A nanobody against ribosomal protein bS6

The surface this nanobody covers on small ribosomal subunit protein bS6, from Desulfobacterales, is made mostly of beta strands, with aromatic and aliphatic side chains lying among charged ones. All structures and binding effects described here are predictions rather than measurements, and they may be mistaken.

Target sequence: MRRYETMVIVESDLPSEKRDPLFERMEETISQHGGMLIARDDWGTRKLAYEIKKKSRGYYLRLDYCGNGGLVSELERFCRIDDRVLKYMTVLLEKDADMAAIKAEMAKAEAAEASSAAEDADAAEATPAQEDAEKPETAEEE

Starting nanobody: QVQLQESGGGLVQPGGSLRLSCAASGTVSDLNSMGWYRQAPGKERELVASIYSDFGDNYAESVEGRFTISRDNVKNTLYLQMNSLKPEDTAMYYCRDFRTDSWGQGTQVTVSS

Computed backbone of the complex, before any changes:
Amino acid sequence: MRRYETMVIVESDLPSEKRDPLFERMEETISQHGGMLIARDDWGTRKLAYEIKKKSRGYYLRLDYCGNGGLVSELERFCRIDDRVLKYMTVLLEKDADMAAIKAEMAKAEAAEASSAAEDADAAEATPAQEDAEKPETAEEE
Amino acid sequence: QVQLQESGGGLVQPGGSLRLSCAASGTVSDLNSMGWYRQAPGKERELVASIYSDFGDNYAESVEGRFTISRDNVKNTLYLQMNSLKPEDTAMYYCRDFRTDSWGQGTQVTVSS
């Protein structure tokens, strides 16, 4: 499989009820064509370097995924025909993506996030006790 | 595998300036797909600026005109110049390489009179 990055800019004045289904169809296109989404990064509304369809701002979405040229062609066809899409571009990141390594990194990131959430809960529970312990009760020799 | 290290944070008065640095090392980073995030306590992490080679520099509305992202490919370093700082800019600032999904440890920026 190859790894791709597709950046999509859509009209920024779309309400989320219209924007979210548009992005969901893009993600669905990836999965239905045998691809795997690695990351979706919503960059939000940004100023364009130049006007596109008389718009000066756009909503940026970064899709990082694995697939083949057929998938990319279909995703870009969808972006090309939808009037809400202002601009899109795909970059080939890796010609021979290591799917096992990518899946392992994604699993590690999820485990680290879960562990961090548990530590935040423990830290919140312990923080009042440590703040009380900051009072110079012991061994402050300065 | 990219290692990122931020520096340049600190305490500054409203209207002041800071320049953040993000040194990239390890596996070659593509400095053409990187960004700066910030996270205030109790808030979600926010992308404030990014470089993407074919789309250029971009900025969140809240920092547009005040912040400038740049890079030095010789030093493998990403910069964020922050001018006209406001109390609402107070946050931990992180640099990120999008393609390796690598994050730095963060540098604290505090804007207070």

Numbering runs sequentially along each chain, not by an antibody scheme, and every change is in the binder. At the start, binder Tyr52, Asp54 and Phe55 in CDR2 cover a patch around target Met7 and Met89. Binder Leu47, Ser50, Asn58 and Phe98 gather around target Trp43. In CDR3, Arg96 forms a salt bridge with target Asp41, and Arg99 forms one with target Glu5.

Step 1 changes Ser33 to Thr, Tyr52 to Phe, Arg99 to Tyr and Asp101 to Asn, and the result ranks far better than the start. Where Ser33 only grazed the target, Thr33 hydrogen bonds to target Glu5 and rests against Trp43. Phe52 gives up the tyrosine's hydrogen bond to target Glu5 and its contact with Trp43, but reaches Met89. Tyr99 loses the salt bridge, keeps a backbone hydrogen bond to target Arg3, lies against Arg3 and Leu93, and hydrogen bonds to Glu94. Asn101 hardly meets the target. Thr33 may take over as the polar partner of target Glu5 while the rings improve packing, though no single change can be credited. All four carry forward.

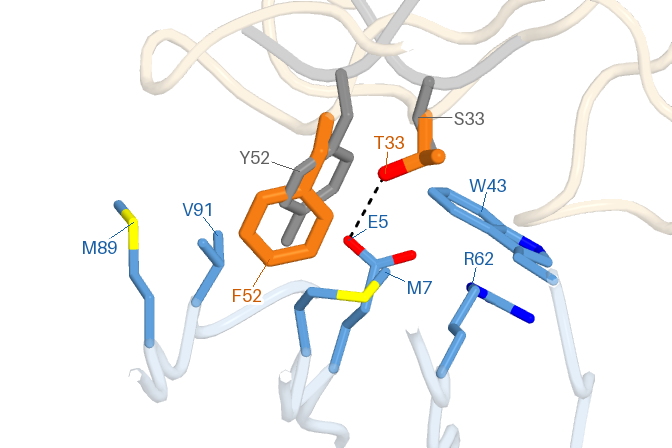
Tyr52 to Phe and Ser33 to Thr, with old side chains in gray, new ones in orange, and target residues including Glu5, Met7, Trp43 and Met89 in blue. These views use one predicted model apiece and draw its polar contacts as dashes; the description keeps to bonds found in a majority of the models.

Step 2 combines Thr33 to Tyr, Ser50 to Val, Phe52 to Leu and Asn58 to Val. It scores far below the best design so far, and no reliable pose emerges, so the new contacts are unknown. The replaced residues faced target Trp43, Glu5 and the methionine patch. Crowding at binder position 33 or loss of the ring at 52 could be responsible.

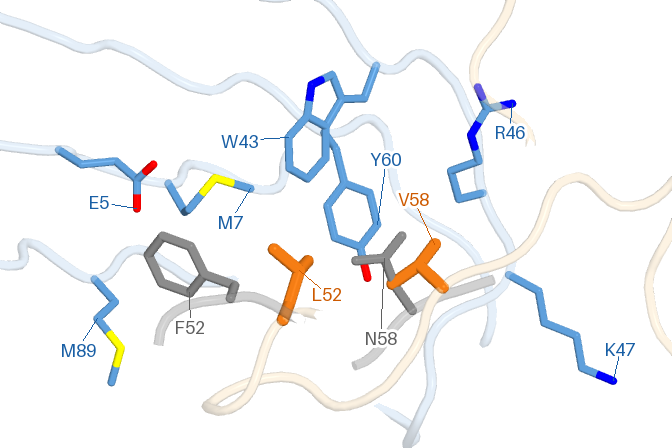
Phe52 to Leu and Asn58 to Val, near target Met7, Trp43, Arg46 and Met89.

With Ser50 to Ile and Arg96 to Tyr, step 3 is expected to reduce affinity sharply. The binder cannot be placed with confidence. Tyrosine lacks the charge that paired Arg96 with target Asp41, and isoleucine adds bulk beside target Trp43, so either change may contribute.

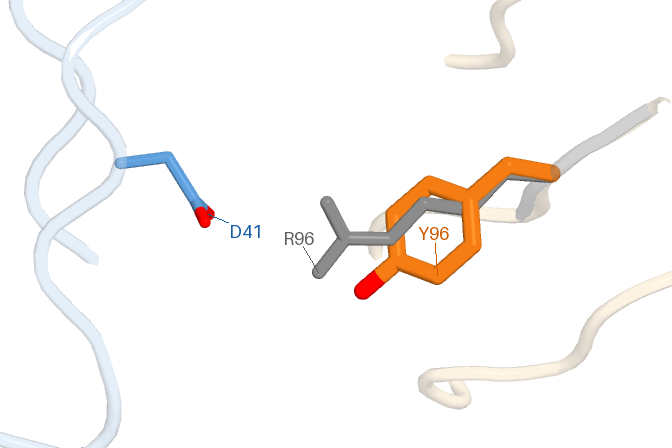
Arg96 to Tyr, shown with target Asp41.

Step 4 tries Ser53 to Asp, Tyr59 to Gly, Arg96 to Tyr and Tyr99 to Leu, and ranks far worse, again with an uncertain pose. Ser53 and Tyr59 had only glancing contacts, whereas Arg96 and Tyr99 engaged target Asp41 and Glu94. Losing those polar interactions is a plausible cause, and a glycine might also loosen the binder's own strand.

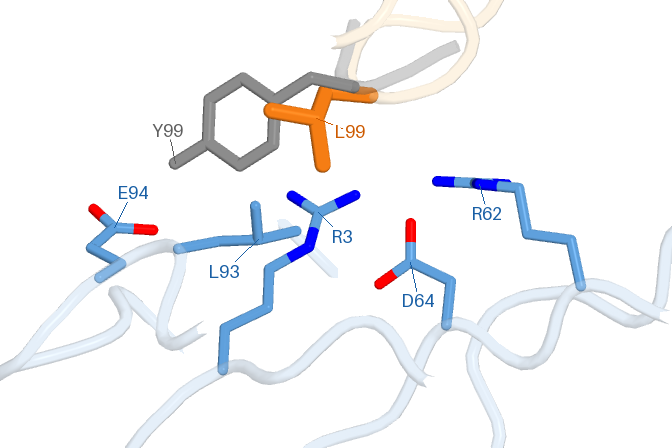
Tyr99 to Leu, among target Arg3, Leu93 and Glu94.

In step 5, the changes are Ser53 to Pro, Phe55 to Leu, Tyr59 to Asp and Tyr99 to Glu. The variant scores far below the best design so far and yields no dependable model of the complex. It removes the ring that lay on target Lys87 and Met89, and in the earlier pose it would put an acid near target Glu94. Proline could also distort CDR2, but these effects cannot be separated.

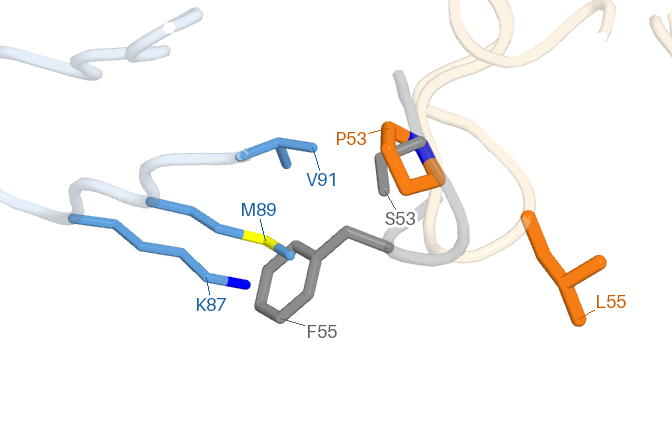
Phe55 to Leu and Ser53 to Pro, beside target Lys87, Met89 and Val91.

Step 6 brings Thr33 to His, Phe55 to Thr, Tyr59 to Asn and Arg96 to Gln, which together are expected to reduce affinity greatly. With no trustworthy pose, only the old contacts offer a clue: the partners of target Glu5, Met89 and Asp41 are all replaced at once.

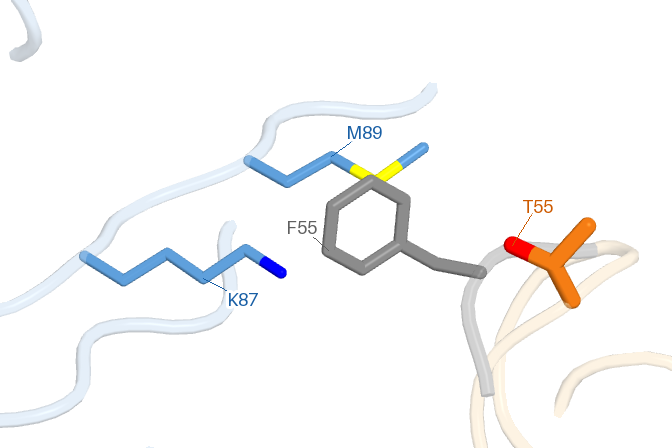
Phe55 to Thr, with target Lys87 and Met89.

Step 7 makes one change, Asn58 to Ser, and scores above the best design so far. Asn58 touched target Trp43, Arg46 and Tyr60, while the serine keeps only Arg46. Elsewhere, binder Phe55 trades target Lys87 for Val91, and binder Tyr99 settles against target Glu94. A smaller side chain may let its neighbours seat more comfortably, though the contacts do not clearly explain the gain. Ser58 is kept.

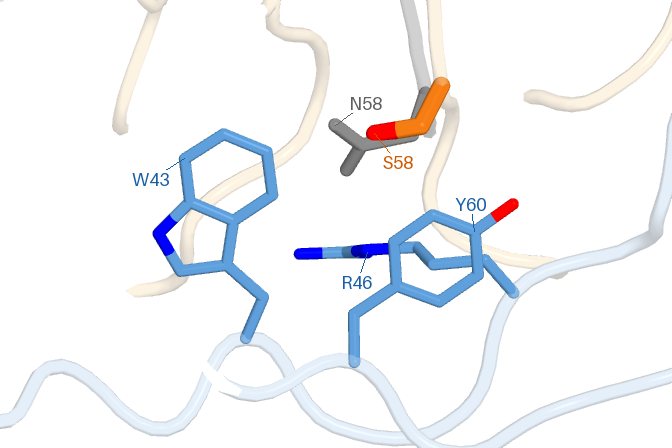
Asn58 to Ser, next to target Trp43, Arg46 and Tyr60.

Step 8 changes only Arg96 to Gln and ranks far worse. The prediction no longer settles on a pose. Glutamine is long and polar but cannot make the salt bridge to target Asp41, which suggests that the charge pair helps anchor the binder. Its loss may also have contributed in steps 3, 4 and 6.

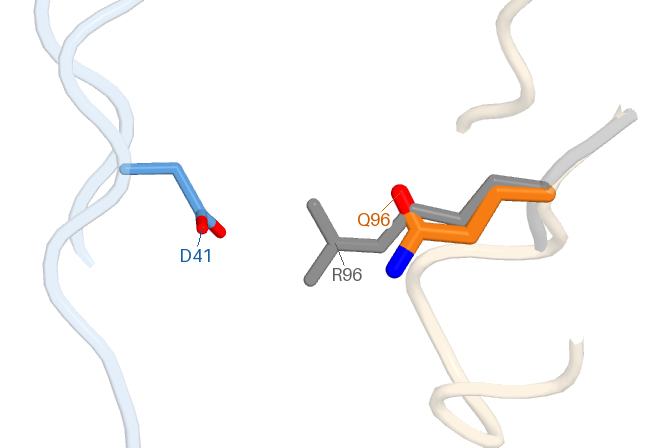
Arg96 to Gln, shown with target Asp41.

Step 9 pairs Ser53 to Ala with Gly56 to Leu and is expected to enhance affinity. Position 53 remains at the fringe of the interface. Gly56 had no lasting contact, but Leu56 nestles against target Leu48, Tyr50 and Lys87 and makes a backbone hydrogen bond to Tyr60. The pose shifts, binder Glu64 gains a salt bridge with target Lys47, and binder Phe55 leaves target Val91. Leucine filling an unused hydrophobic spot is the likeliest explanation, although it is not tested alone. Both changes carry forward.

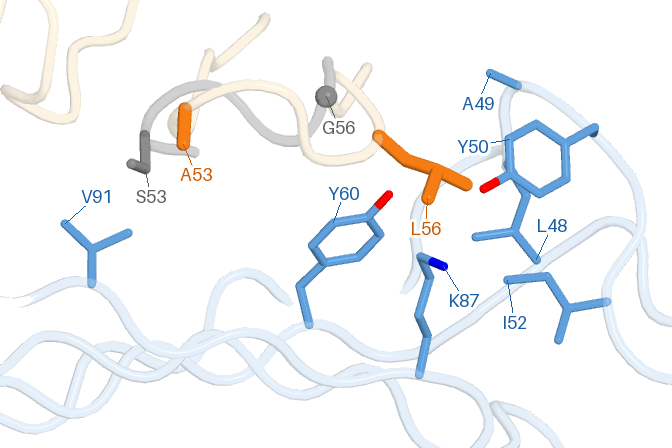
Gly56 to Leu and Ser53 to Ala, with target Leu48, Tyr50, Tyr60, Lys87 and Val91.

Phe52 to His, in step 10, scores far below the best design so far. Phenylalanine lay against target Glu5, Met7, Met89 and Val91. Histidine exchanges that packing for a hydrogen bond to Glu5, and the binder moves. New contacts from binder Leu56 to target Ile9 and from binder Asp57 to target Tyr60 do not compensate. This largely nonpolar patch seems to favor a hydrophobic ring over a polar one.

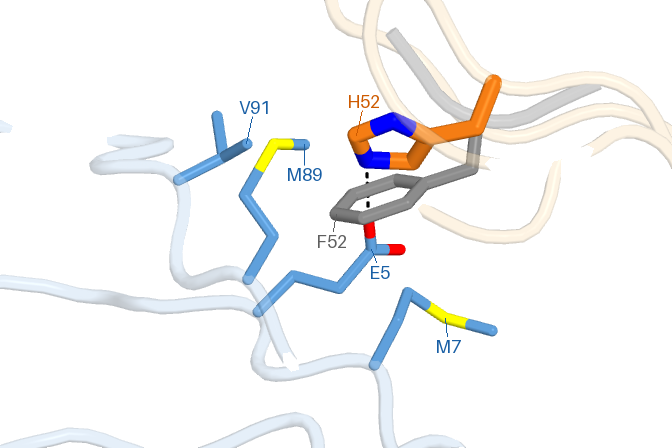
Phe52 to His, facing target Glu5, Met7, Met89 and Val91.

Step 11 takes Thr33 to Ser and Phe52 to Met, and the pair ranks far worse. Ser33 still hydrogen bonds to target Glu5 but no longer leans on Trp43. Met52 reaches the same residues as the phenylalanine, and binder Asn32 gains contact with target Leu93. Such modest differences explain little of so large a drop. The threonine's methyl group, the ring's rigid shape, or both may matter.

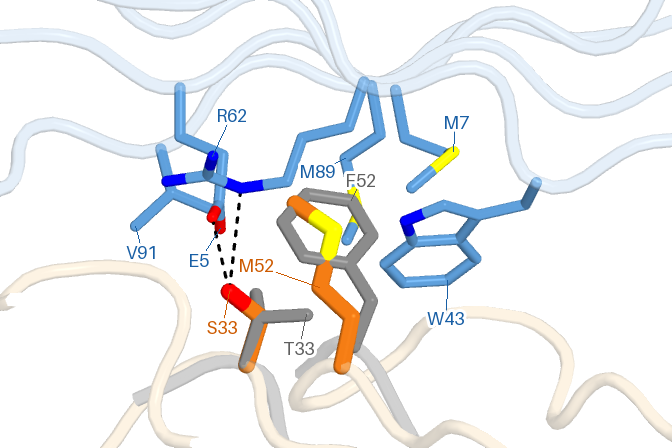
Phe52 to Met and Thr33 to Ser, near target Glu5, Met7, Trp43 and Met89.

Step 12 changes Ser29 to Ile and Asn32 to Arg, and ranks about level with the best design so far. Neither CDR1 position holds a steady contact before or after, which probably explains the tolerance. As the pose shifts, binder Phe55 picks up target Val91, while some framework packing on target Arg46 and Arg57 is lost. The changes are not kept.

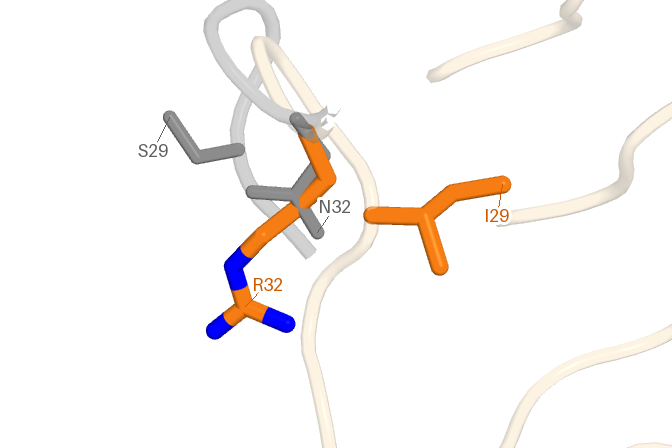
Asn32 to Arg and Ser29 to Ile, with no target residue close enough to draw.

In step 13, Tyr99 to Trp is expected to reduce affinity substantially. Tryptophan retains the backbone hydrogen bond to target Arg3 and the packing against Arg3, Leu93 and Glu94, but the hydrogen bond to Glu94 disappears and the pose moves. Being aromatic is apparently not enough here. The tyrosine's hydroxyl, or its smaller ring, seems to fit the site better.

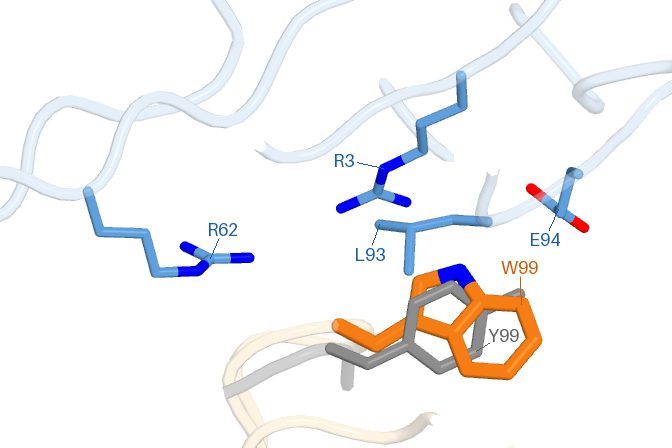
Tyr99 to Trp, among target Arg3, Arg62, Leu93 and Glu94.

Step 14 introduces Thr33 to His and Ser102 to Arg, and scores far below the best design so far. His33 keeps a hydrogen bond to target Glu5 but lies against Glu5 and Leu93 instead of Trp43. Arg102, at a previously unengaged position, forms a salt bridge with target Glu105 while approaching the like charge of target Lys108. The binder shifts, and its Ser58 loses a contact with target Tyr60 that the best design so far has. Bulk at 33 and repulsion at 102 are both possible causes.

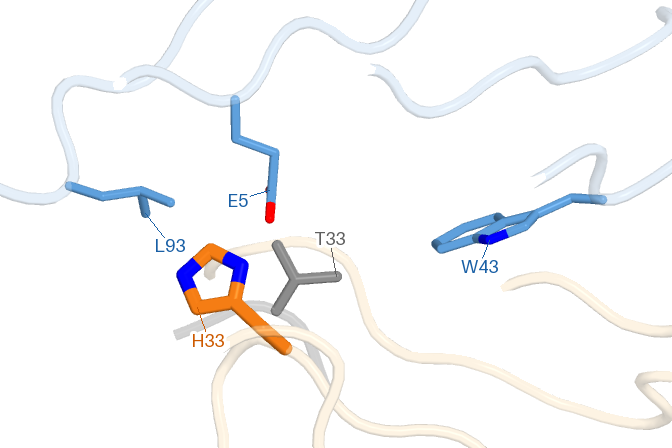
Thr33 to His, beside target Glu5, Trp43 and Leu93.

With Phe52 to Asp and Tyr99 to Arg, step 15 ranks far worse. Asp52 holds on to target Met89 alone, and Arg99 to target Leu93 alone. In the altered pose, binder Glu64 loses its salt bridge to target Lys47, and binder Glu61 its packing on target Arg57. An acid probably suits neither the methionine patch nor nearby target Glu5, and the arginine does not recover the salt bridge it made at the start.

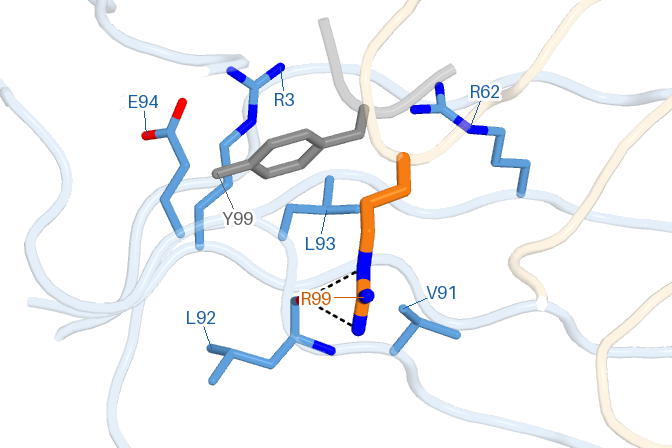
Tyr99 to Arg, with target Arg3, Arg62, Leu93 and Glu94.

Step 16 combines Ser50 to Ile, Asp57 to Trp, Tyr59 to Phe and Asn101 to His, and is expected to reduce affinity by a wide margin. Ile50 still meets target Trp43, Trp57 only brushes target Ala49, and His101 has no stable partner. The pose shifts, and position 59 loses its main-chain hydrogen bond with target Lys47. Binder Leu56 gains target Met7, while binder Ser58 swaps packing on target Arg46 for a hydrogen bond. Added bulk may push the backbones apart, but the responsible change is not isolated.

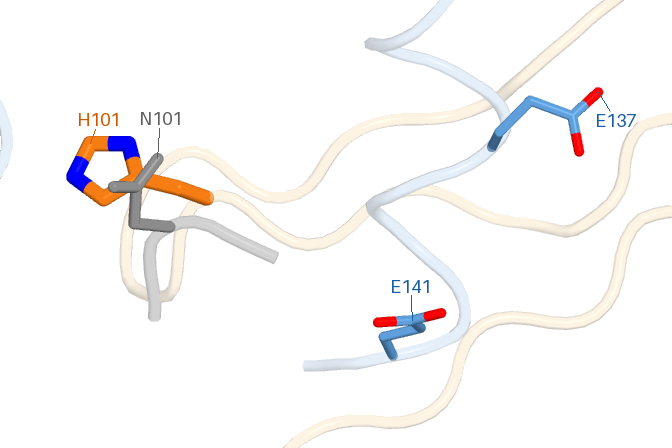
Asn101 to His, with target Glu137 and Glu141.

The best design overall is the one from step 9, which ranks far better than the start and has a confidently predicted interface. It carries Ser33 to Thr, Tyr52 to Phe, Ser53 to Ala, Gly56 to Leu, Asn58 to Ser, Arg99 to Tyr and Asp101 to Asn.

Final nanobody: QVQLQESGGGLVQPGGSLRLSCAASGTVSDLNTMGWYRQAPGKERELVASIFADFLDSYAESVEGRFTISRDNVKNTLYLQMNSLKPEDTAMYYCRDFYTNSWGQGTQVTVSS

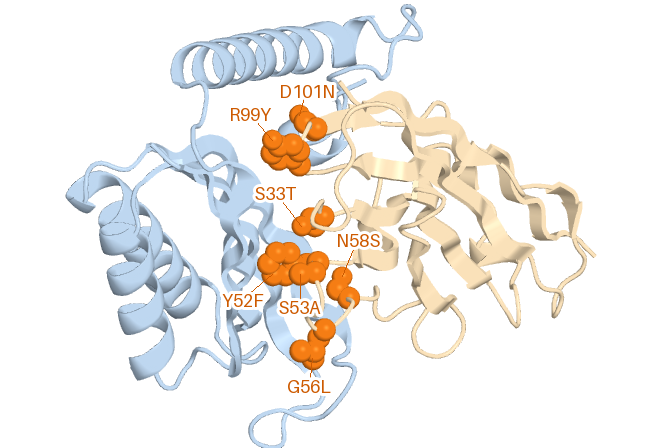
The whole final complex, with the target in pale blue, the binder in pale orange and the side chains that differ from the start as orange spheres.

The predictions favor a binder that covers this target's nonpolar surface with CDR2 and meets the surrounding acids with well-placed polar groups. Single changes give the clearest guidance: phenylalanine at binder position 52 over target Met7, Met89 and Val91, arginine at 96 for target Asp41, tyrosine at 99 for target Arg3, Leu93 and Glu94, and a small serine at 58 beside target Arg46. Combined changes support, less directly, threonine at 33 between target Glu5 and Trp43, and leucine at 56 against target Leu48 and Tyr50. The modelled interface also rests on binder Leu47, Phe55 and Phe98 for packing, on the backbone of binder Tyr59, and on framework Glu61 and Glu64 pairing with target Arg57 and Lys47.

The predictions disfavor a polar or charged side chain at binder position 52, loss of the positive charge at 96, and even an aromatic substitute such as tryptophan at 99. Larger residues at 33 and 50 appear only in poorly ranked combinations and deserve caution, while the changes tried at 29 and 32, away from the target, bring no predicted gain.